# A nanobody against an LLM class flavin-dependent oxidoreductase

Our target was an LLM class flavin-dependent oxidoreductase from Gammaproteobacteria, possibly a single domain of it: MFRIWLTLDMNLPLGAIGEHARRAEALGCDVVTLPDVAFDALLGAQAAIQATGRVAVATSGLVCFARSPMVTAVASWNLAAISAGRFRLGLSSLVPPMLVGRFSVPWQPAPRMREYIGSLRAIFASWQDDVPLCYEG

Our starting binder was this nanobody: QVQLVQSGGGLVQAGGSLRLSCAASVRTFSFFVMGWYRQAPGKQRELVADINGSGRAKYADSGKGRFTISRDNAKNTVYLQMNRLKPEDTAVYYCHAEGFLILDGDAWGQGTQVTVSS

Folding the sequences together gives this model.
């Protein structure tokens, strides 16, 4: 199956994201992606989801280490719920240079990324299976 | 992550009907876009239909007007009703769920054979 992905301009003002996502959907795109650079990609995803009815909305990629795994998990869960399954979570361990001062977060190595993903999976598993949160990284 | 268990399928004569079922092992079934794919021998796997958590469906041209995808969120189950079956519909049919975390990939059912005799 062939799918058309469109990444929105990373420099868009947040208020313009909805209209651009709607245009991408009207053009027949299957996935609209939100870079986590100038605008917060979770807020961008919310705006894109609310402006569209069919297209999948993905973060490409959400800067992991600017946020705890729980913060990411809560936002992602809510976006999945309000979009009825159109939200897809993509993660990045890289911090764009323009964001380094904003988050005070240095570059993170691959082992930290694996640990972060493990925490997210444990949180999602706990919520899906109603099991106490337990992570043994 | 999501486990998909299929049922239904089998042998049917042309013009007949079949209903495929797929049960998902997840509490938040409505978070998932569910779909049906098929693969005939020697061909690539192709989309038949998908349906989002709110019930909005999309259909491939090959089954449009004959196939209906539906979901029962209370039972964590997606269905494919296939009417007026043709020999060209003969394939293995796969249930599909789009992955929530992109790194986890998508989930697939075990496959079920549908054979339409002329």
């Amino acid at each position: 199956m062939f799918r058309i992905w469109l990444t929105l301009d990373m420099n868009l003002p947040l208020g313009a994201i909805g209209e651009h996502a709607r245009r991408a959907e009207a053009l027949g795109c299957d996935v609209v992606t939100l870079p986590d650079v100038a605008f917060d990609a979770l807020l961008g995803a919310q705006a894109a989801i609310q402006a569209t009815g069919r297209v999948a909305v993905a973060t490409s990629g959400l800067v992991c280490f600017a946020r705890s795994p729980m913060v990411t998990a809560v936002a992602s869960w809510n976006l999945a719920a309000i979009s009825a399954g159109r939200f897809r979570l993509g993660l990045s361990s890289l911090v764009p240079p323009m964001l380094v001062g904003r988050f005070s977060v240095p570059w993170q190595p691959a082992p930290r990324m694996r640990e972060y993903i493990g925490s997210l999976r444990a949180i999602f598993a706990s919520w899906q299976d109603d099991v106490p949160l337990c992570y043994e990284g | 992550q999501v486990q998909l268990v299929q049922s239904g399928g089998g042998l049917v004569q042309a013009g007949g009907s079949l209903r495929l079922s797929c049960a998902a092992s997840v509490r938040t079934f409505s978070f998932f876009v569910m779909g049906w794919y098929r693969q005939a021998p020697g061909k690539q796997r192709e989309l038949v239909a998908d349906i989002n958590g709110s019930g909005r469906a999309k259909y491939a041209d090959s089954g449009k007007g004959r196939f209906t995808i539906s979901r029962d969120n209370a039972k964590n189950t997606v269905y494919l009703q296939m009417n007026r079956l043709k020999p060209e519909d003969t394939a293995v049919y796969y249930c599909h769920a789009e992955g929530f975390l992109i790194l986890d990939g998508d989930a697939w059912g075990q496959g079920t054979q549908v054979t339409v005799s002329s």

The structures and binding effects here were all computed, with none measured in a laboratory. Numbering runs sequentially along each chain, without an antibody scheme.

Let's begin with the site. The binder's CDR3 lay along a target strand, hydrogen-bonding to the backbone of Leu89, while its acidic residues met the target's Arg3, Arg88 and Arg121. CDR1 rested against the helix carrying the target's Trp77, and CDR2 reached the target loops around Gly53 and Ala84.

## CDR2 at the loops, CDR3 along the strand

The S54L variant was predicted to leave the binder just as able to bind the target. The binder's Ser54 had only grazed the target's Ala84, and the leucine could not be placed reliably. The starting design remained the running best.

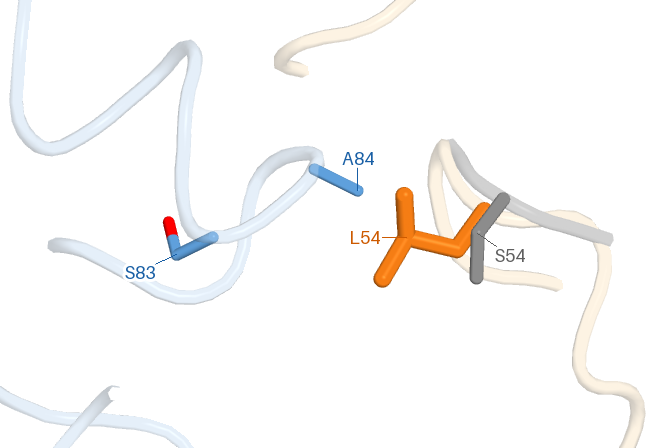
S54L laid onto the earlier pose, with the old side chain gray, the new one orange, and the target's Ser83 and Ala84 blue. Each close-up shows one of several predicted models, with close polar atoms joined by dashes; a bond that most other predictions lack is treated as absent in the text.

The sequence containing E98I/I102Y bound more loosely in the prediction. The binder's Glu98 had formed a salt bridge with the target's Arg3, and its Ile102 had lain against Arg88, Leu89 and Gly90. Lost charge or added bulk could have been responsible, but the pose was uncertain and neither edit was tested alone.

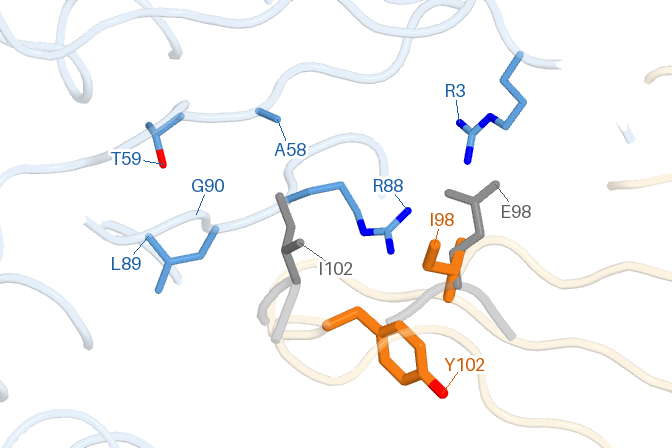
E98I/I102Y laid onto the earlier pose, near the target's Arg3, Arg88, Leu89 and Gly90.

G99A seemed binding-neutral in the model and was not kept. Glycine and alanine made the same backbone hydrogen bond to the target's Arg88, so the extra methyl group apparently fitted without contributing.

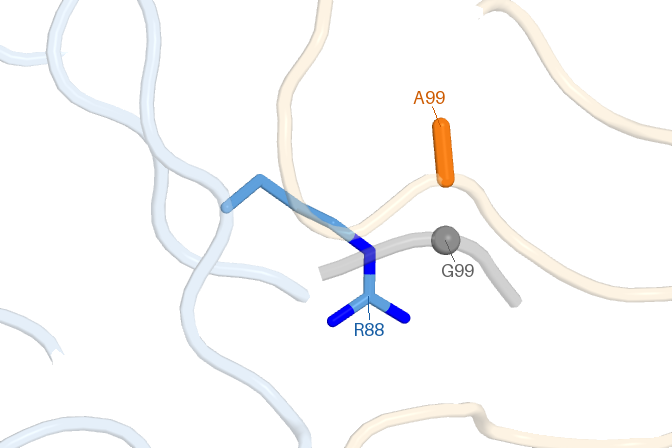
G99A beside the target's Arg88.

The D104E variant was expected to leave the binder less able to bind. Its Asp104 had paired with the target's Arg121. Glutamate kept the charge but added a carbon, so I suspect that reach mattered, though no dependable pose emerged to confirm it.

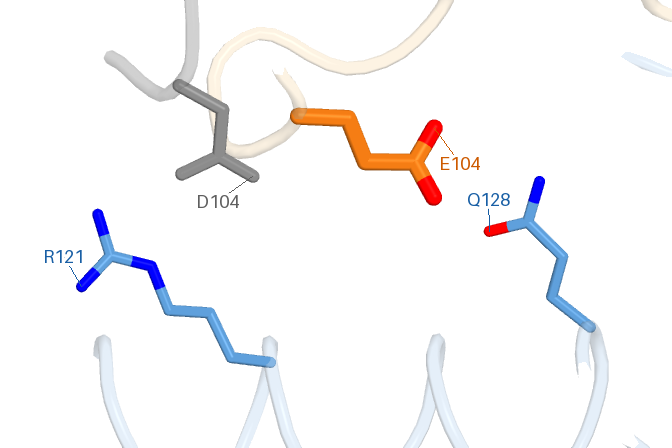
D104E with the target's Arg121 and Gln128.

The sequence containing K58Y was computed to bind more tightly, and it became the running best. The binder's Lys58 had formed a salt bridge with the target's Asp30, whereas the tyrosine leaned on the target's Arg54, which also gained a salt bridge to the binder's Asp50. A ring can lie against arginine's flat end, plausibly making a better neighbour than another positive charge. Contacts farther away changed too, including a new backbone bond from the binder's Arg45 to the target's Met1.

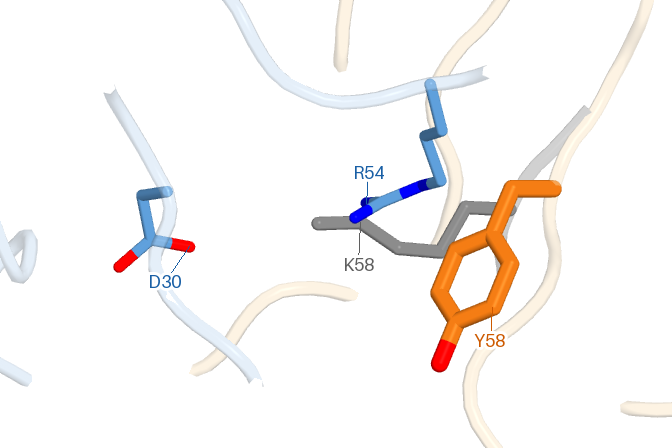
K58Y with the target's Asp30 and Arg54.

## CDR3 between the strand and the helices

F100W seemed to hurt predicted binding badly. The binder's Phe100 had nestled among the target's Ser76, Ala80, Phe87 and Phe124, with its backbone bonded to Leu89. Tryptophan had no clear placement and may have been too large for that pocket.

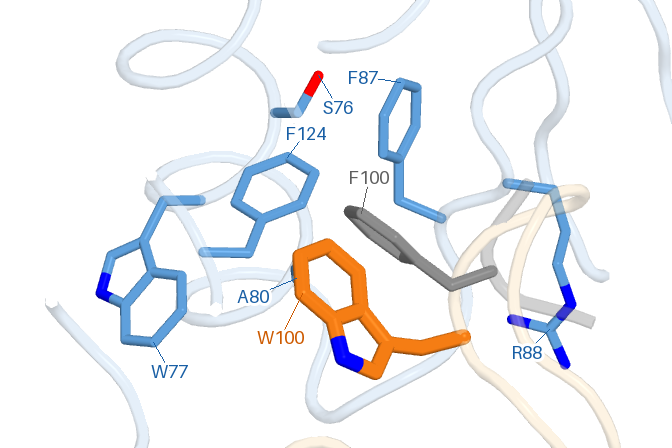
F100W among the target's Ser76, Ala80, Phe87 and Phe124.

The F100Y variant was predicted to leave the binder far less able to bind. Its pose was also unresolved. Tyrosine added only a hydroxyl, which suggests that the pocket had little spare room or little tolerance for a polar group.

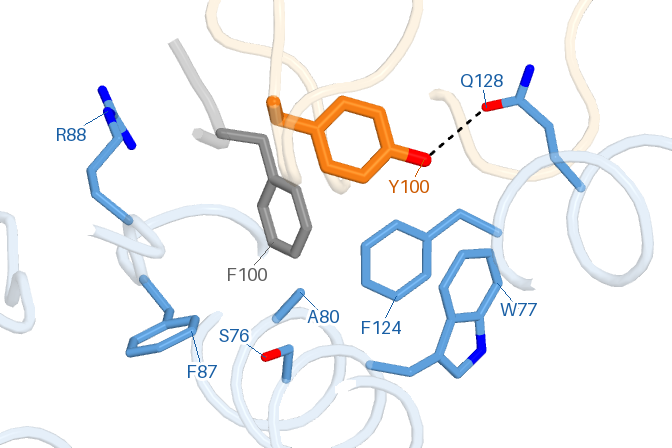
F100Y among the target's Ser76, Ala80, Phe87 and Phe124.

The sequence containing L101D bound far more loosely in the model. The binder's Leu101 had touched the target's Leu89 and Arg121. You might expect aspartate to pair with that arginine, but no trustworthy pose appeared. Leucine probably supplied nonpolar packing that a short, charged side chain could not.

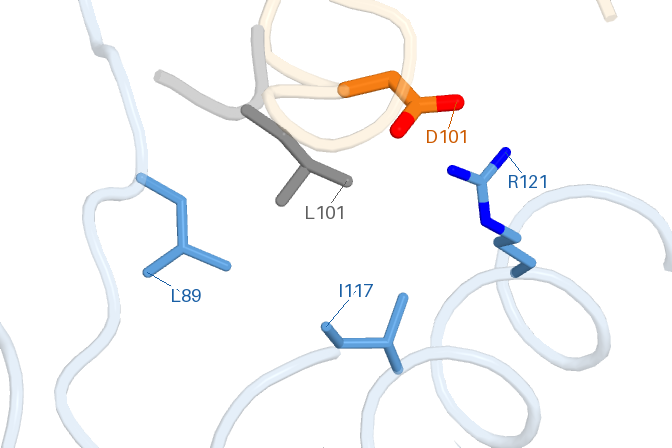
L101D with the target's Leu89, Ile117 and Arg121.

R27Y/F100L looked binding-neutral in the calculation and was not carried forward. The binder's Tyr27 gave up arginine's salt bridge to the target's Asp129 but made a backbone bond with Gln128. Its Leu100 kept the Leu89 bond and touched the target's Trp77, Phe87 and Phe124. A smaller nonpolar residue thus appeared tolerable, although the edits may have offset each other.

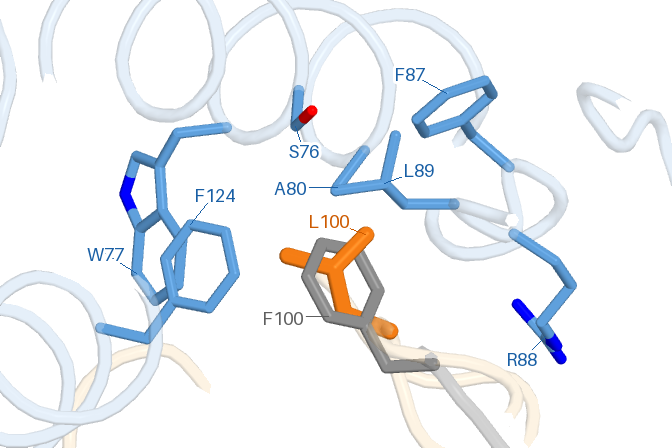
F100L with the target's Trp77, Phe87, Leu89 and Phe124.

The L101V variant was expected to leave the binder much less able to bind. With no reliable pose, we can only infer why. Valine is nonpolar but shorter and branched nearer the backbone, so it may have failed to reach the target's Leu89 and Arg121 as leucine had.

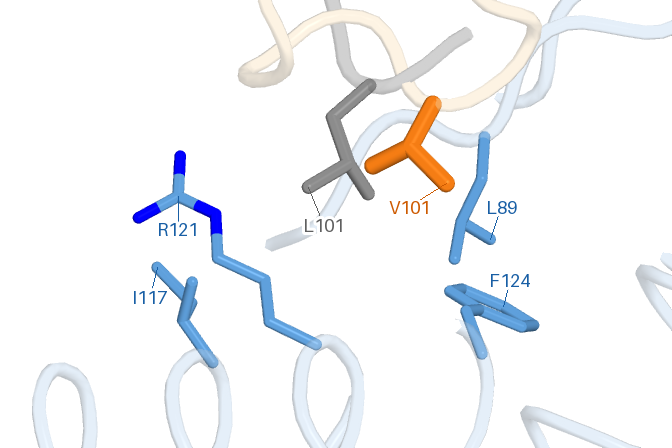
L101V with the target's Leu89, Ile117, Arg121 and Phe124.

The sequence containing E98D/L103I was predicted to bind more tightly, and both edits joined K58Y in the running best. The binder's Asp98 kept the salt bridge to the target's Arg3 and added one to Arg88. Its Ile103 only brushed the target's Ile117 and Arg121, where leucine had rested against Ile117. The added salt bridge is a tempting explanation, but no variant separated the two edits.

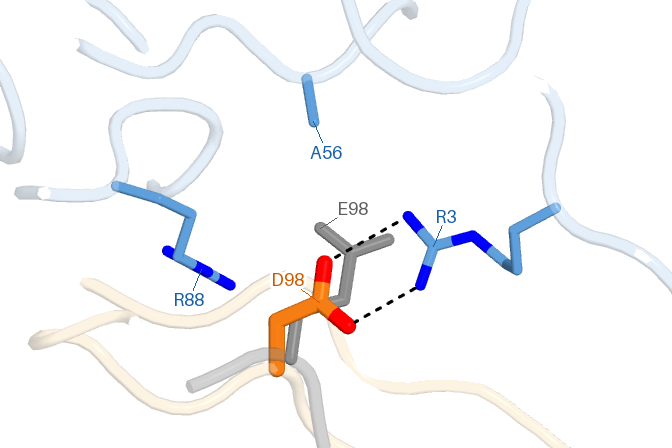
E98D with the target's Arg3, Ala56 and Arg88.

## CDR1 and CDR2 on the flanks

S54L, made on this new background, seemed to hurt predicted binding. Serine had scarcely met the target's Ala84, while leucine reached Trp77 and Gln128 in a shifted pose. The binder's Arg27 and Thr28 lost contacts in that same region, so the leucine may have gained its place at CDR1's expense.

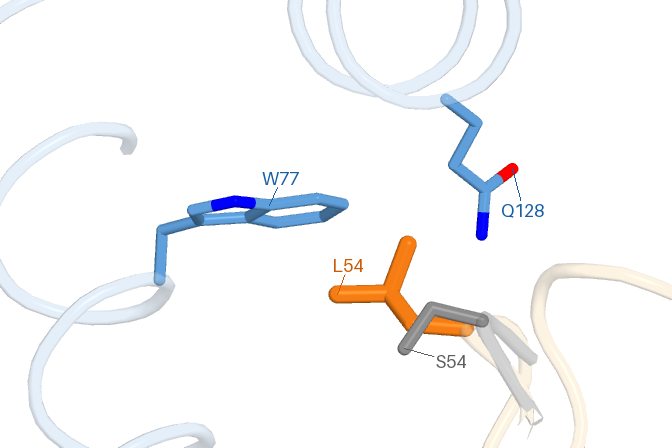
S54L with the target's Trp77 and Gln128, the old binder laid onto the new pose.

The R27T/Y58K variant was computed to leave the binder less able to bind. Its Arg27 had held the target's Gln128 and Asp129, but threonine found no lasting partner. The pose moved, and the restored lysine met the target's Ala84 and Tyr135 instead of Arg54. Either loss could have mattered.

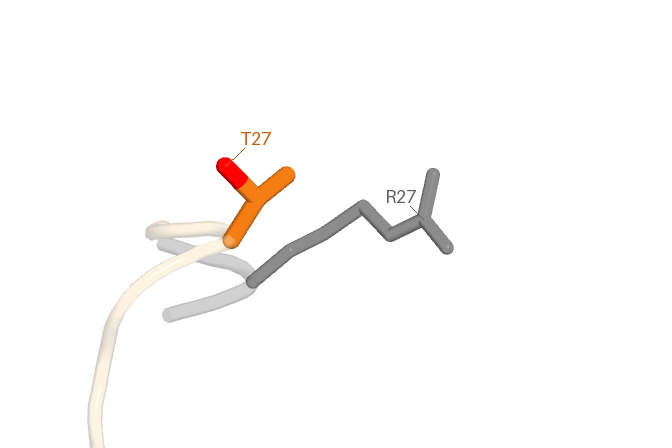
R27T, with the old binder laid onto the new pose and no target residue near enough to draw.

The sequence containing Y58L bound far more loosely in the prediction. Leucine still touched the target's Arg54, but that arginine's salt bridge with the binder's Asp50 vanished, as did the contact between the binder's Val33 and the target's Arg86. My reading is that tyrosine helped hold Arg54 in position for its partner.

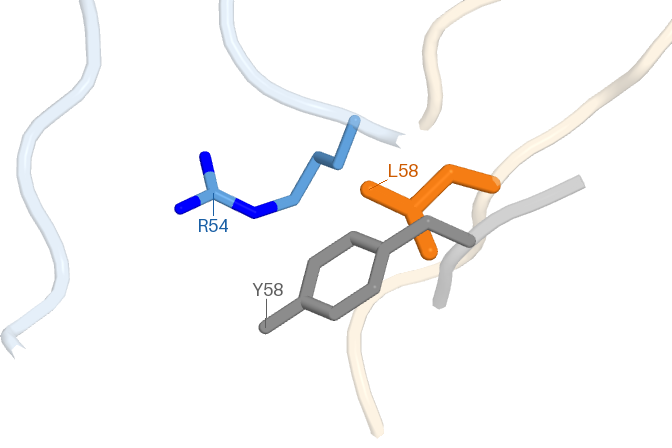
Y58L beside the target's Arg54.

T28P seemed to help modelled binding and entered the running best. Proline stayed against the target's Trp77 but gave up threonine's contacts with Gln128, including a hydrogen bond. Meanwhile, the target's Met1 lost its bond to the binder's Arg45 and met the binder's Tyr37 and Trp108. The local contacts did not explain the gain, though proline may have stiffened CDR1 in a useful shape.

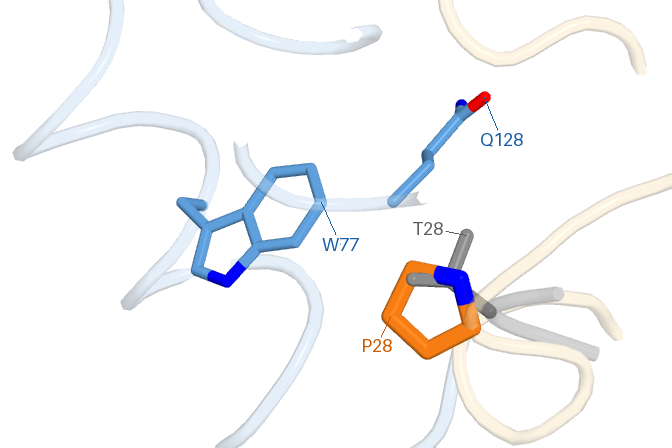
T28P with the target's Trp77 and Gln128.

## Around the target's Phe124 and Gln128

The R27T/F100W variant was predicted to leave the binder far less able to bind. Its Thr27 lost the salt bridge to the target's Asp129 and only skimmed Gln128. Its Trp100 lay against the target's Arg88 and Leu89, without phenylalanine's pocket contacts. F100W alone had already caused a large predicted loss, so it may account for much of this one.

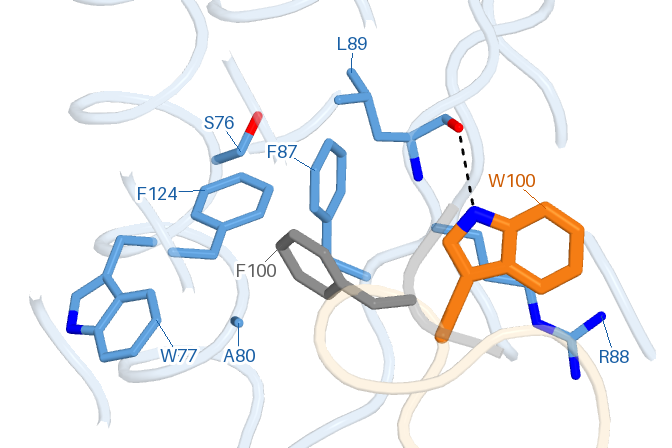
F100W with the target's Phe87, Arg88, Leu89 and Phe124.

The sequence containing L101Y was computed to bind much more loosely. Tyrosine touched the target's Phe124 and hydrogen-bonded to Gln128, replacing leucine's contacts with Leu89 and Arg121. The binder's neighbouring Ile102 also lost the target's Trp5. The new contacts apparently could not make up for leucine's fit.

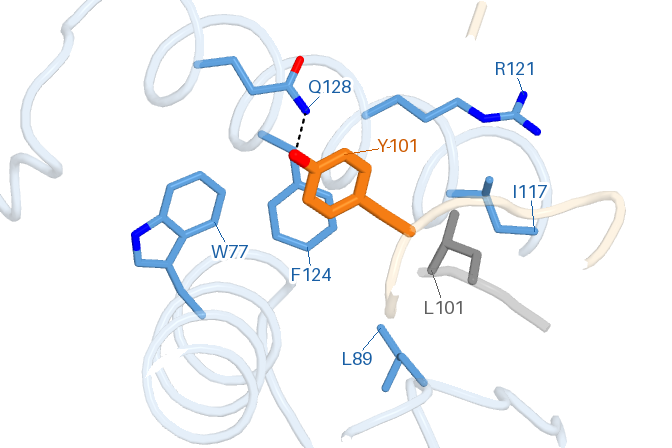
L101Y with the target's Leu89, Arg121, Phe124 and Gln128.

## The whole interface

The best design overall carried T28P/K58Y/E98D/L103I. It was predicted to bind far better than the start, with moderate confidence in its modelled interface.

Here is its sequence: QVQLVQSGGGLVQAGGSLRLSCAASVRPFSFFVMGWYRQAPGKQRELVADINGSGRAYYADSGKGRFTISRDNAKNTVYLQMNRLKPEDTAVYYCHADGFLIIDGDAWGQGTQVTVSS

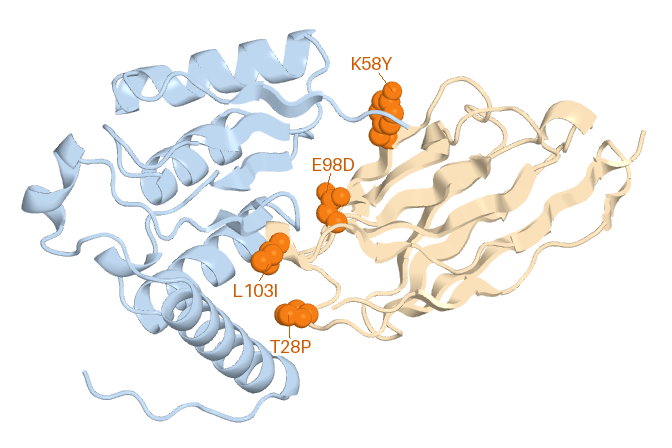
The final complex, with the target pale blue, the binder pale orange, and the side chains of T28P/K58Y/E98D/L103I as orange spheres.

So what did this target want from a binder? At the centre, the predictions favored closely fitted nonpolar side chains on a CDR3 backbone bonded to the target's Leu89. Binder position 100 suited phenylalanine, and perhaps leucine, while tyrosine and tryptophan were costly. Position 101 favored leucine over the shorter, charged and aromatic replacements tried.

Around that core, the predictions favored acids facing the target's arginines: aspartate over glutamate at binder position 104, and aspartate at 98 when paired with isoleucine at 103. On the flanks, they favored the binder's Tyr58 against the target's Arg54, and its Pro28 against Trp77. They argued against leucine or lysine at 58, and gave no reason to put leucine at 54 or threonine at 27.